The target is a flavin reductase from an Actinomycetes bacterium, and the binder is a nanobody.

Target sequence: MADLDFRALLGRWGTGVSVITAQSSEGPAGGTVNAFTALSLEPPLVLVCFDLSSRTLHAVRESERFAVNILSAAQQETSRLFATKRPQSDKFFETPHRLEHGAPVLDGSLAWLVCSLDSELRRGDHVIAIGQVLDGGYDEHADPLLYYRGSYLQPPMSKEN

Starting nanobody: QVQLVETGGGLVQAGGSLRLSCATSGFTEDVVWIGWYRQAPGKERELVASIEDEDRAIYADSVKGRFTISRDNAKNTISLEMNSLKPDDTAVYYCNIALNTPTNRRNWGQGTQVTVSS

Computed backbone of the complex, before any changes:
């Protein structure tokens, strides 16, 4: 598979956008991730893939807790902010949030899940963190933030029957 | 299950040194992360030192330059060398590990008490 354009191929997989957050003794940490998926219904498990140098992974390991903040369409700038290398304290100063079960949860998200860290599997240049879902919530009226081929999309306008 | 046994705690005067040890057993998987935590009365457990991926050591600001984390993979032991101890370092100290496995193997030992008198 020489010369395979892996990023272009994966960009064809349209996704939602999440920010993973965790609390550490040094303060909250978070990072924008689209490598998130449901794993199991019983028990309720999810997984998230972290780069090996992720500051968020460090906080997840410390606290053994993390939140998955599934972003709403209104949170495009939040997605951009948490994808930067800016100090974590600056990101959270600019972003309304609260603690739920020991993990930061971002206000205004489409949905949120708080997980306990179940296990980890290192493969290639990433770590798969498996989380068991402890609690969650969602906003029935918010639209999702969508990502396709390196760009955010506007959600289609829905119409009631 | 993973077993973790912390030793080496005790009473020491401020400015003194201690070396904590953690014996790990009950697993065959590779260890991919190592940490030392502490918990003072009425406070949450906090990570003070870790060995991250690619053997990168990270220290909490409160202990940087005074504590050193190390491991001996042949003996499945983890150490925390603590120098220039302060009364604020008084806590129960716990080690922990992450294994390279999609199975929940997480566990905690009983910890070892460190008391630093002024």
């Amino acid at each position: 598979m020489a010369d395979l354009d892996f990023r272009a191929l994966l960009g064809r997989w349209g996704t939602g956008v999440s920010v993973i957050t965790a609390q550490s003794s040094e303060g909250p940490a978070g990072g924008t991730v689209n490598a998130f998926t449901a794993l199991s219904l019983e028990p309720p498990l999810v997984l998230v893939c972290f780069d090996l140098s992720s500051r968020t992974l460090h906080a997840v390991r410390e606290s053994e807790r993390f939140a998955v903040n599934i972003l709403s369409a209104a949170q495009q700038e939040t997605s951009r902010l948490f994808a930067t290398k800016r100090p974590q304290s600056d990101k959270f100063f600019e972003t309304p949030h609260r603690l739920e079960h020991g993990a930061p949860v971002l206000d205004g998200s489409l949905a949120w899940l708080v997980c306990s860290l179940d296990s980890e599997l290192r493969r290639g240049d990433h770590v798969i963190a498996i989380g068991q879902v402890l609690d969650g919530g969602y906003d029935e009226h918010a639209d999702p933030l969508l990502y396709y081929r390196g760009s955010y999309l506007q959600p289609p306008m829905s119409k009631e029957n | 299950q993973v077993q973790l046994v912390e030793t080496g705690g005790g009473l020491v005067q401020a400015g003194g040194s201690l070396r904590l040890s953690c014996a790990t057993s009950g697993f065959t998987e590779d260890v991919v992360w190592i940490g030392w935590y502490r918990q003072a009365p009425g406070k949450e457990r906090e990570l003070v030192a870790s060995i991250e991926d690619e053997d990168r050591a990270i220290y909490a600001d409160s202990v940087k330059g005074r504590f050193t984390i190390s491991r001996d993979n042949a003996k499945n032991t983890i150490s925390l060398e603590m120098n220039s101890l302060k009364p604020d370092d008084t806590a129960v100290y716990y080690c922990n590990i992450a294994l390279n496995t999609p199975t929940n193997r997480r566990n905690w030992g009983q910890g070892t008490q460190v008391t630093v008198s002024s």

The site combines a helix bearing target H58, R61 and E62, a strand running from L117 to R122, and loop residues including L52 and E64. Numbering is sequential along each chain, not by antibody convention. Every structure and binding verdict here comes from computation, not experiment. Each variant is built on and compared with the incumbent, the best design so far.

Binder E52, in CDR2, hydrogen-bonds to target H58 and forms a salt bridge with R61, while A98, in CDR3, grazes target E120. Which binds more strongly, E52L/A98G or the incumbent?

Result: The incumbent is predicted to be far stronger. The variant has no reliable pose. Leucine can make neither polar contact, though glycine may also loosen CDR3.

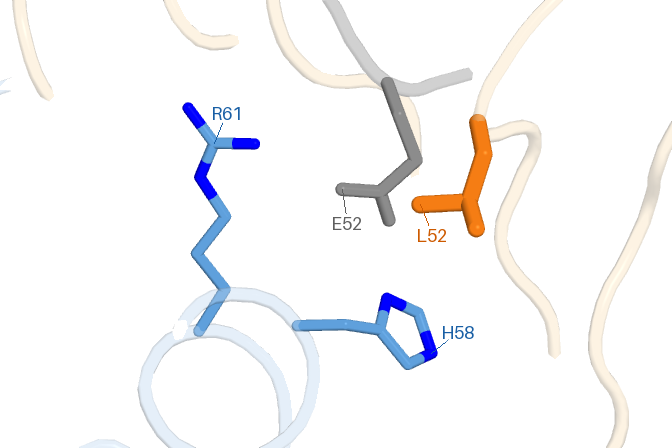
E52L beside target H58 and R61, with old side chains gray, new ones orange and target residues blue. Throughout, dashed lines are the polar contacts of just the one model drawn; some don't hold up in repeat predictions, and the text doesn't count them.

Binder A98 brushes target E120, and N104, also in CDR3, hydrogen-bonds and packs with D118. Does binding fall with A98I/N104S?

Result: Yes, predicted binding falls steeply. I98 presses against target R61 and E120, S104 hardly reaches D118, and contacts with R122, E62 and L52 are lost elsewhere. The bulkier isoleucine may push the binder out of place.

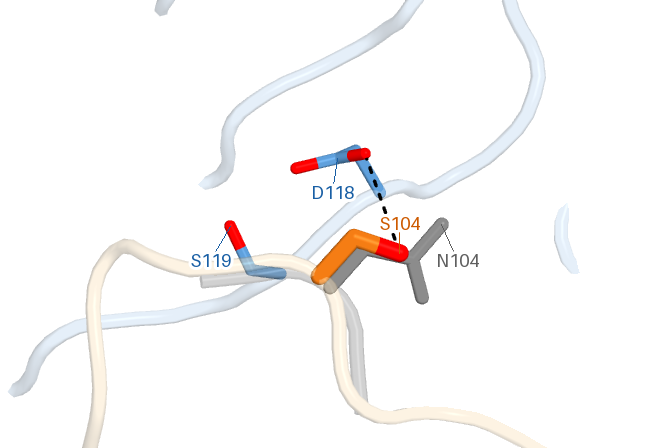
N104S beside target D118 and S119.

In binder CDR3, L99 skims target E120, while R106 lies against L117 and forms a salt bridge with E64. Would you keep L99I/R106G or drop it?

Result: Drop it; modelled binding suffers badly. No dependable pose emerges, plausibly because glycine removes both arginine's charge and its packing.

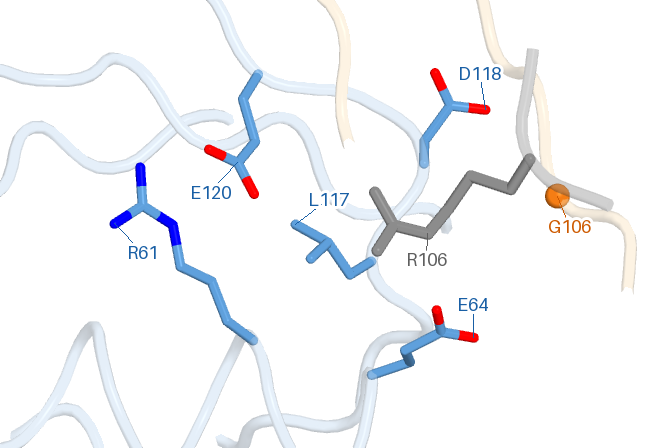
R106G, overlaid on the earlier pose, near target E64 and L117.

In binder CDR2, D53 packs on target L52 and bridges R61 and R122, while R56 hydrogen-bonds to that leucine's backbone. Is D53Y/R56Q better, worse or equivalent?

Result: Far worse, by prediction. Its placement is uncertain. Tyrosine cannot balance two arginines as aspartate does, and the shorter glutamine may miss the backbone.

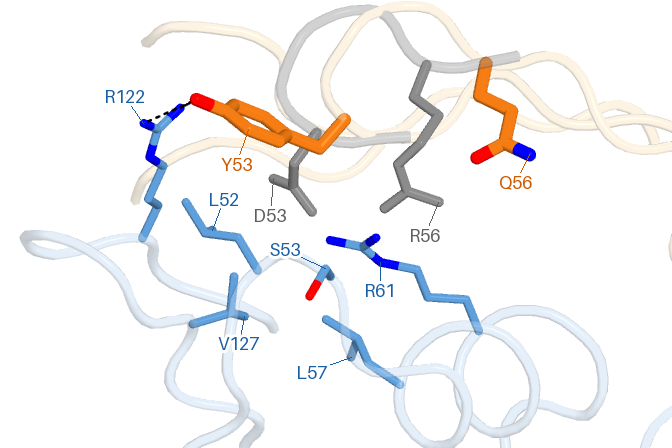
D53Y/R56Q near target L52, R61 and R122.

Binder V32, in CDR1, rests on target R122, and N104 hydrogen-bonds to D118. How does V32I/N104S rank against the incumbent?

Result: The variant is predicted to be stronger and becomes the incumbent. I32 still packs on target R122, S104 hydrogen-bonds to the D118 backbone, and binder E54 now meets target L52. Isoleucine may cover the arginine's stem better, but either mutation could be responsible. Since serine is tolerated here, A98I probably caused the earlier loss.

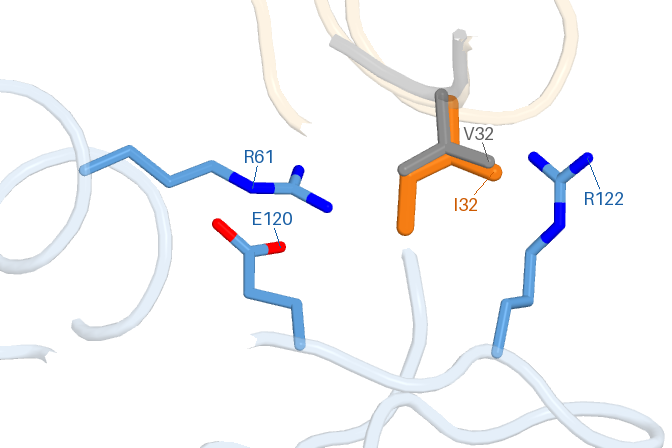
V32I near target R61, E120 and R122.

In binder CDR3, T101 shares a backbone hydrogen bond with target E120, and T103 brushes S119. Does binding go down with T101S/T103S?

Result: No, predicted binding stays about level, and the incumbent remains. Both contacts persist, suggesting that the threonine methyl groups add little where the backbone does the work.

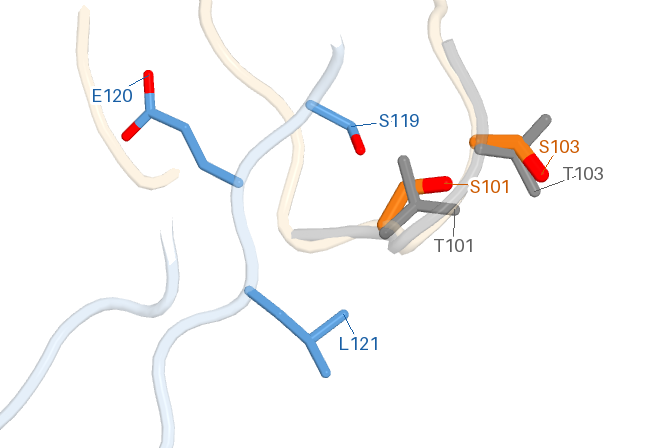
T101S/T103S along target S119, E120 and L121.

Binder E52 engages target H58 and R61, and D53 pairs with R61 and R122. Should we keep E52D/D53W?

Result: Drop it; expected binding is far weaker. The model cannot place it with confidence. Aspartate shortens one acid's reach and tryptophan replaces the other with bulk, so both arginines may lose their partners.

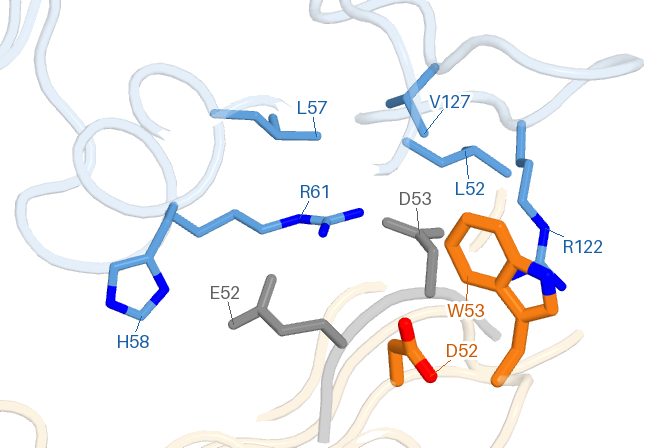
E52D/D53W, overlaid on the earlier pose, near target H58, R61 and R122.

Binder E52 holds target H58 and R61, while R56 reaches the backbone of target L52. How would you judge E52L/R56E?

Result: A much worse binder in the prediction. Again there is no trustworthy pose. Leucine removes a salt bridge, and glutamate cannot donate arginine's hydrogen bond; either could matter.

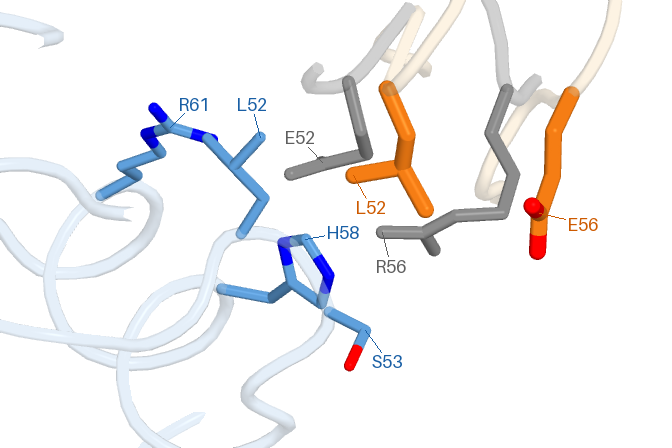
E52L/R56E near target L52, H58 and R61.

Binder I32 leans on target R122, and E52 spans H58 and R61. Which is stronger, I32V/E52D or the incumbent?

Result: The incumbent, by a wide predicted margin. The variant has no settled pose. Valine served in the starting design, so suspicion falls on E52D, which keeps the charge but is one carbon shorter.

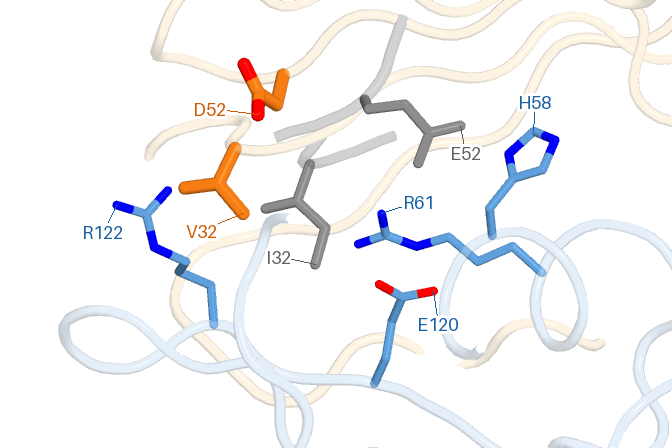
I32V/E52D near target H58, R61 and R122.

Binder E54, in CDR2, packs against target L52, and R106 pairs with E64. Does E54W/R106Y weaken binding?

Result: Yes, sharply, according to the model. No convincing pose is found. Tyrosine forfeits the salt bridge, as glycine did, and tryptophan may crowd the target loop.

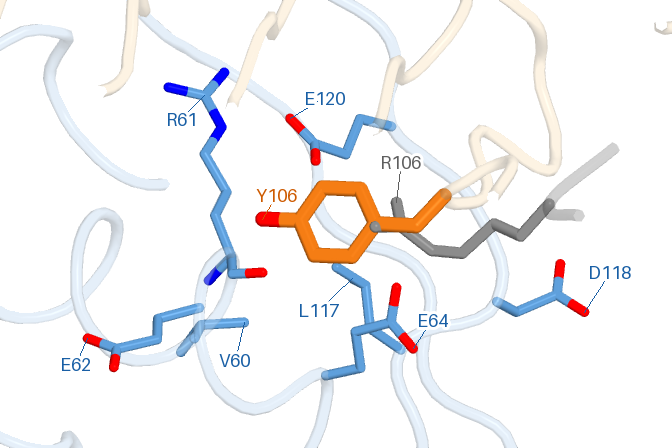
R106Y, overlaid on the earlier pose, near target R61, E64 and E120.

Binder S104 packs on target D118 and hydrogen-bonds to its backbone, while neighbouring R105 only grazes it. Keep or drop S104P/R105N?

Result: Keep it; predicted binding improves greatly, making this the incumbent. P104 packs on target D118 without the hydrogen bond, N105 remains peripheral, and binder R106 gains a hydrogen bond to the target R61 backbone. Proline may stiffen CDR3 in a useful shape, though its share cannot be separated from asparagine's.

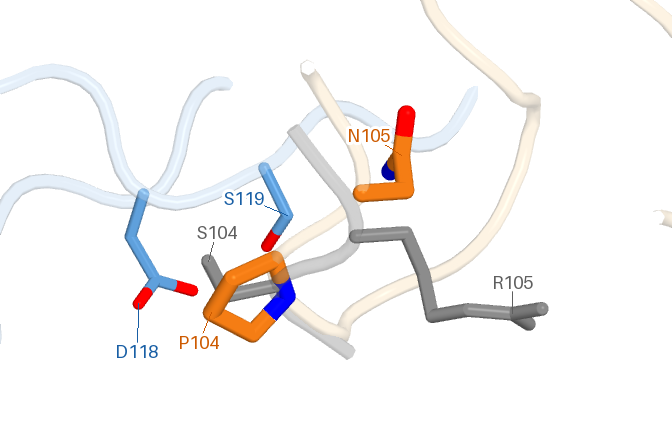
S104P/R105N beside target D118 and S119.

Binder D53 bridges target R61 and R122, and both it and E54 touch target L52. Is D53F/E54D better, worse or the same?

Result: It is predicted to be far worse. F53 makes only glancing contacts, D54 has no steady partner, and binder Y37 and R106 each lose a hydrogen bond to the helix backbone. An aromatic ring seems a poor substitute for the salt bridges.

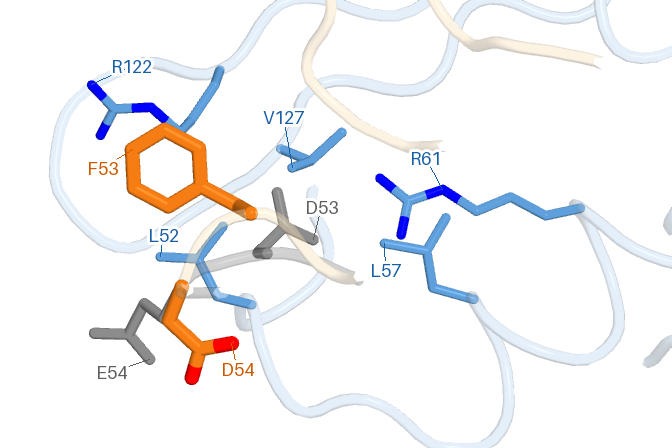
D53F/E54D near target L52, R61 and R122.

Binder E52 bonds with target H58 and R61, while A98 scarcely meets E120. Where does E52Y/A98H rank against the incumbent?

Result: Far below it in modelled binding. Y52 merely packs on target H58. H98 hydrogen-bonds to target E64 and E120, but binder I32 leaves R122, and framework Y37 and L47 each lose a hydrogen bond to the helix. The new contacts apparently cannot repay those losses and the missing salt bridge.

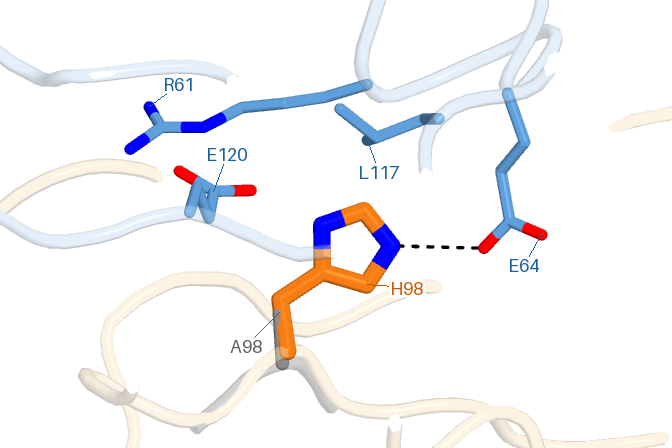
A98H among target R61, E64, L117 and E120.

Binder W33, in CDR1, packs on target R61, which D53 also holds along with R122. Does binding decline with W33Q/D53G?

Result: Yes, the predicted decline is large. The binder adopts a different pose, with Q33 at target K85 and G53 brushing R80. Removing two partners of R61 together probably releases the original site.

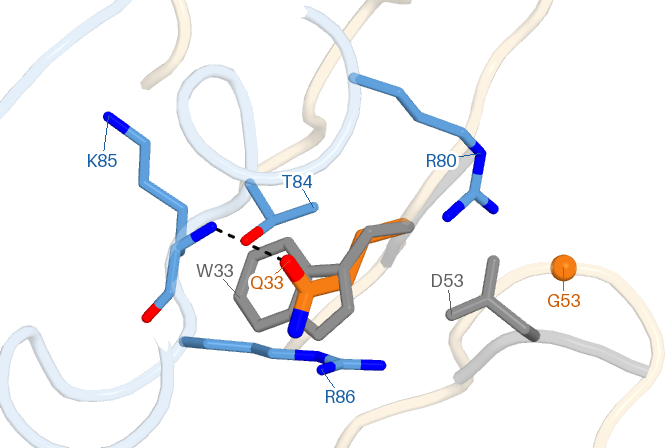
W33Q/D53G near target R80 and K85, with the old binder overlaid on the new pose.

Binder D53 pairs with target R61 and R122, and E54 rests on target L52. Would you keep D53E/E54D?

Result: Drop it; computed binding suffers greatly. E53 retains target R61 but loses R122 and approaches the like-charged E120, while D54 loses steady contact. Despite new framework contacts, binder Y37, E52 and R56 each lose a hydrogen bond. Both charges are unchanged, so side-chain length appears to matter.

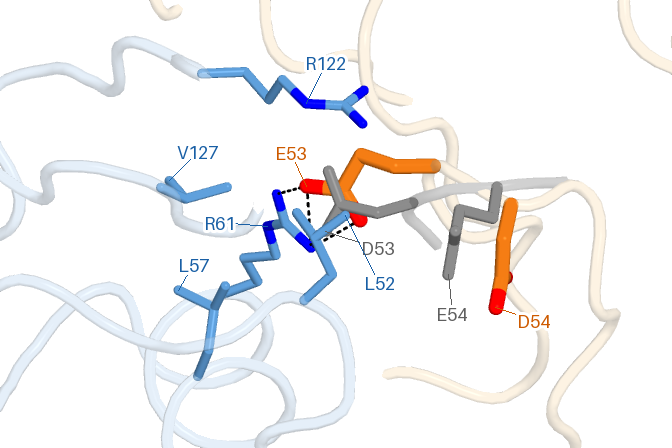
D53E/E54D near target L52, R61 and R122.

The best design carries V32I/N104P/R105N relative to the start. It has a confidently modelled interface and is predicted to bind far better.

Final nanobody: QVQLVETGGGLVQAGGSLRLSCATSGFTEDVIWIGWYRQAPGKERELVASIEDEDRAIYADSVKGRFTISRDNAKNTISLEMNSLKPDDTAVYYCNIALNTPTPNRNWGQGTQVTVSS

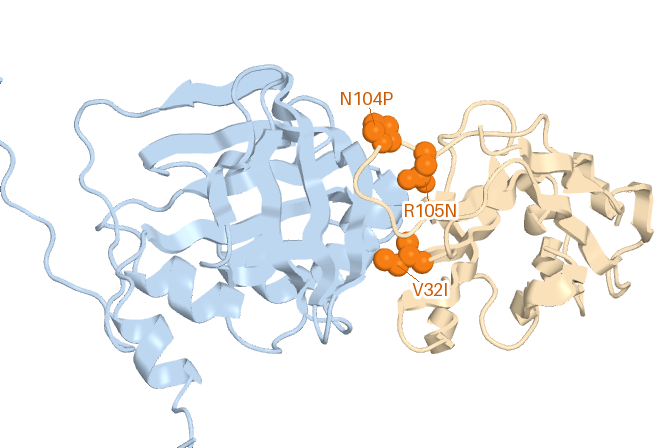
The final complex, with the target pale blue, the binder pale orange and side chains that differ from the start as orange spheres.

What does this target want? The predictions favor glutamate at binder 52 for target H58 and R61, and aspartate at 53 between R61 and R122. Binder W33 and I32 pack on those arginines, while E54 and R56 meet target L52. Framework Y37 and L47 hold target E62, and binder R106 supplies a positive charge for E64 and E120. Binder residues 100 to 102 hydrogen-bond along the target strand, largely through backbone, followed by the favored pair P104 and N105.

The predictions argue against neutralizing or resizing the acids at binder 52 to 54, removing the arginines at 56 and 106, or enlarging A98. Because the mutations come in pairs, these warnings are inferences, best supported at 52 and 53, where every replacement tried accompanies a large predicted loss.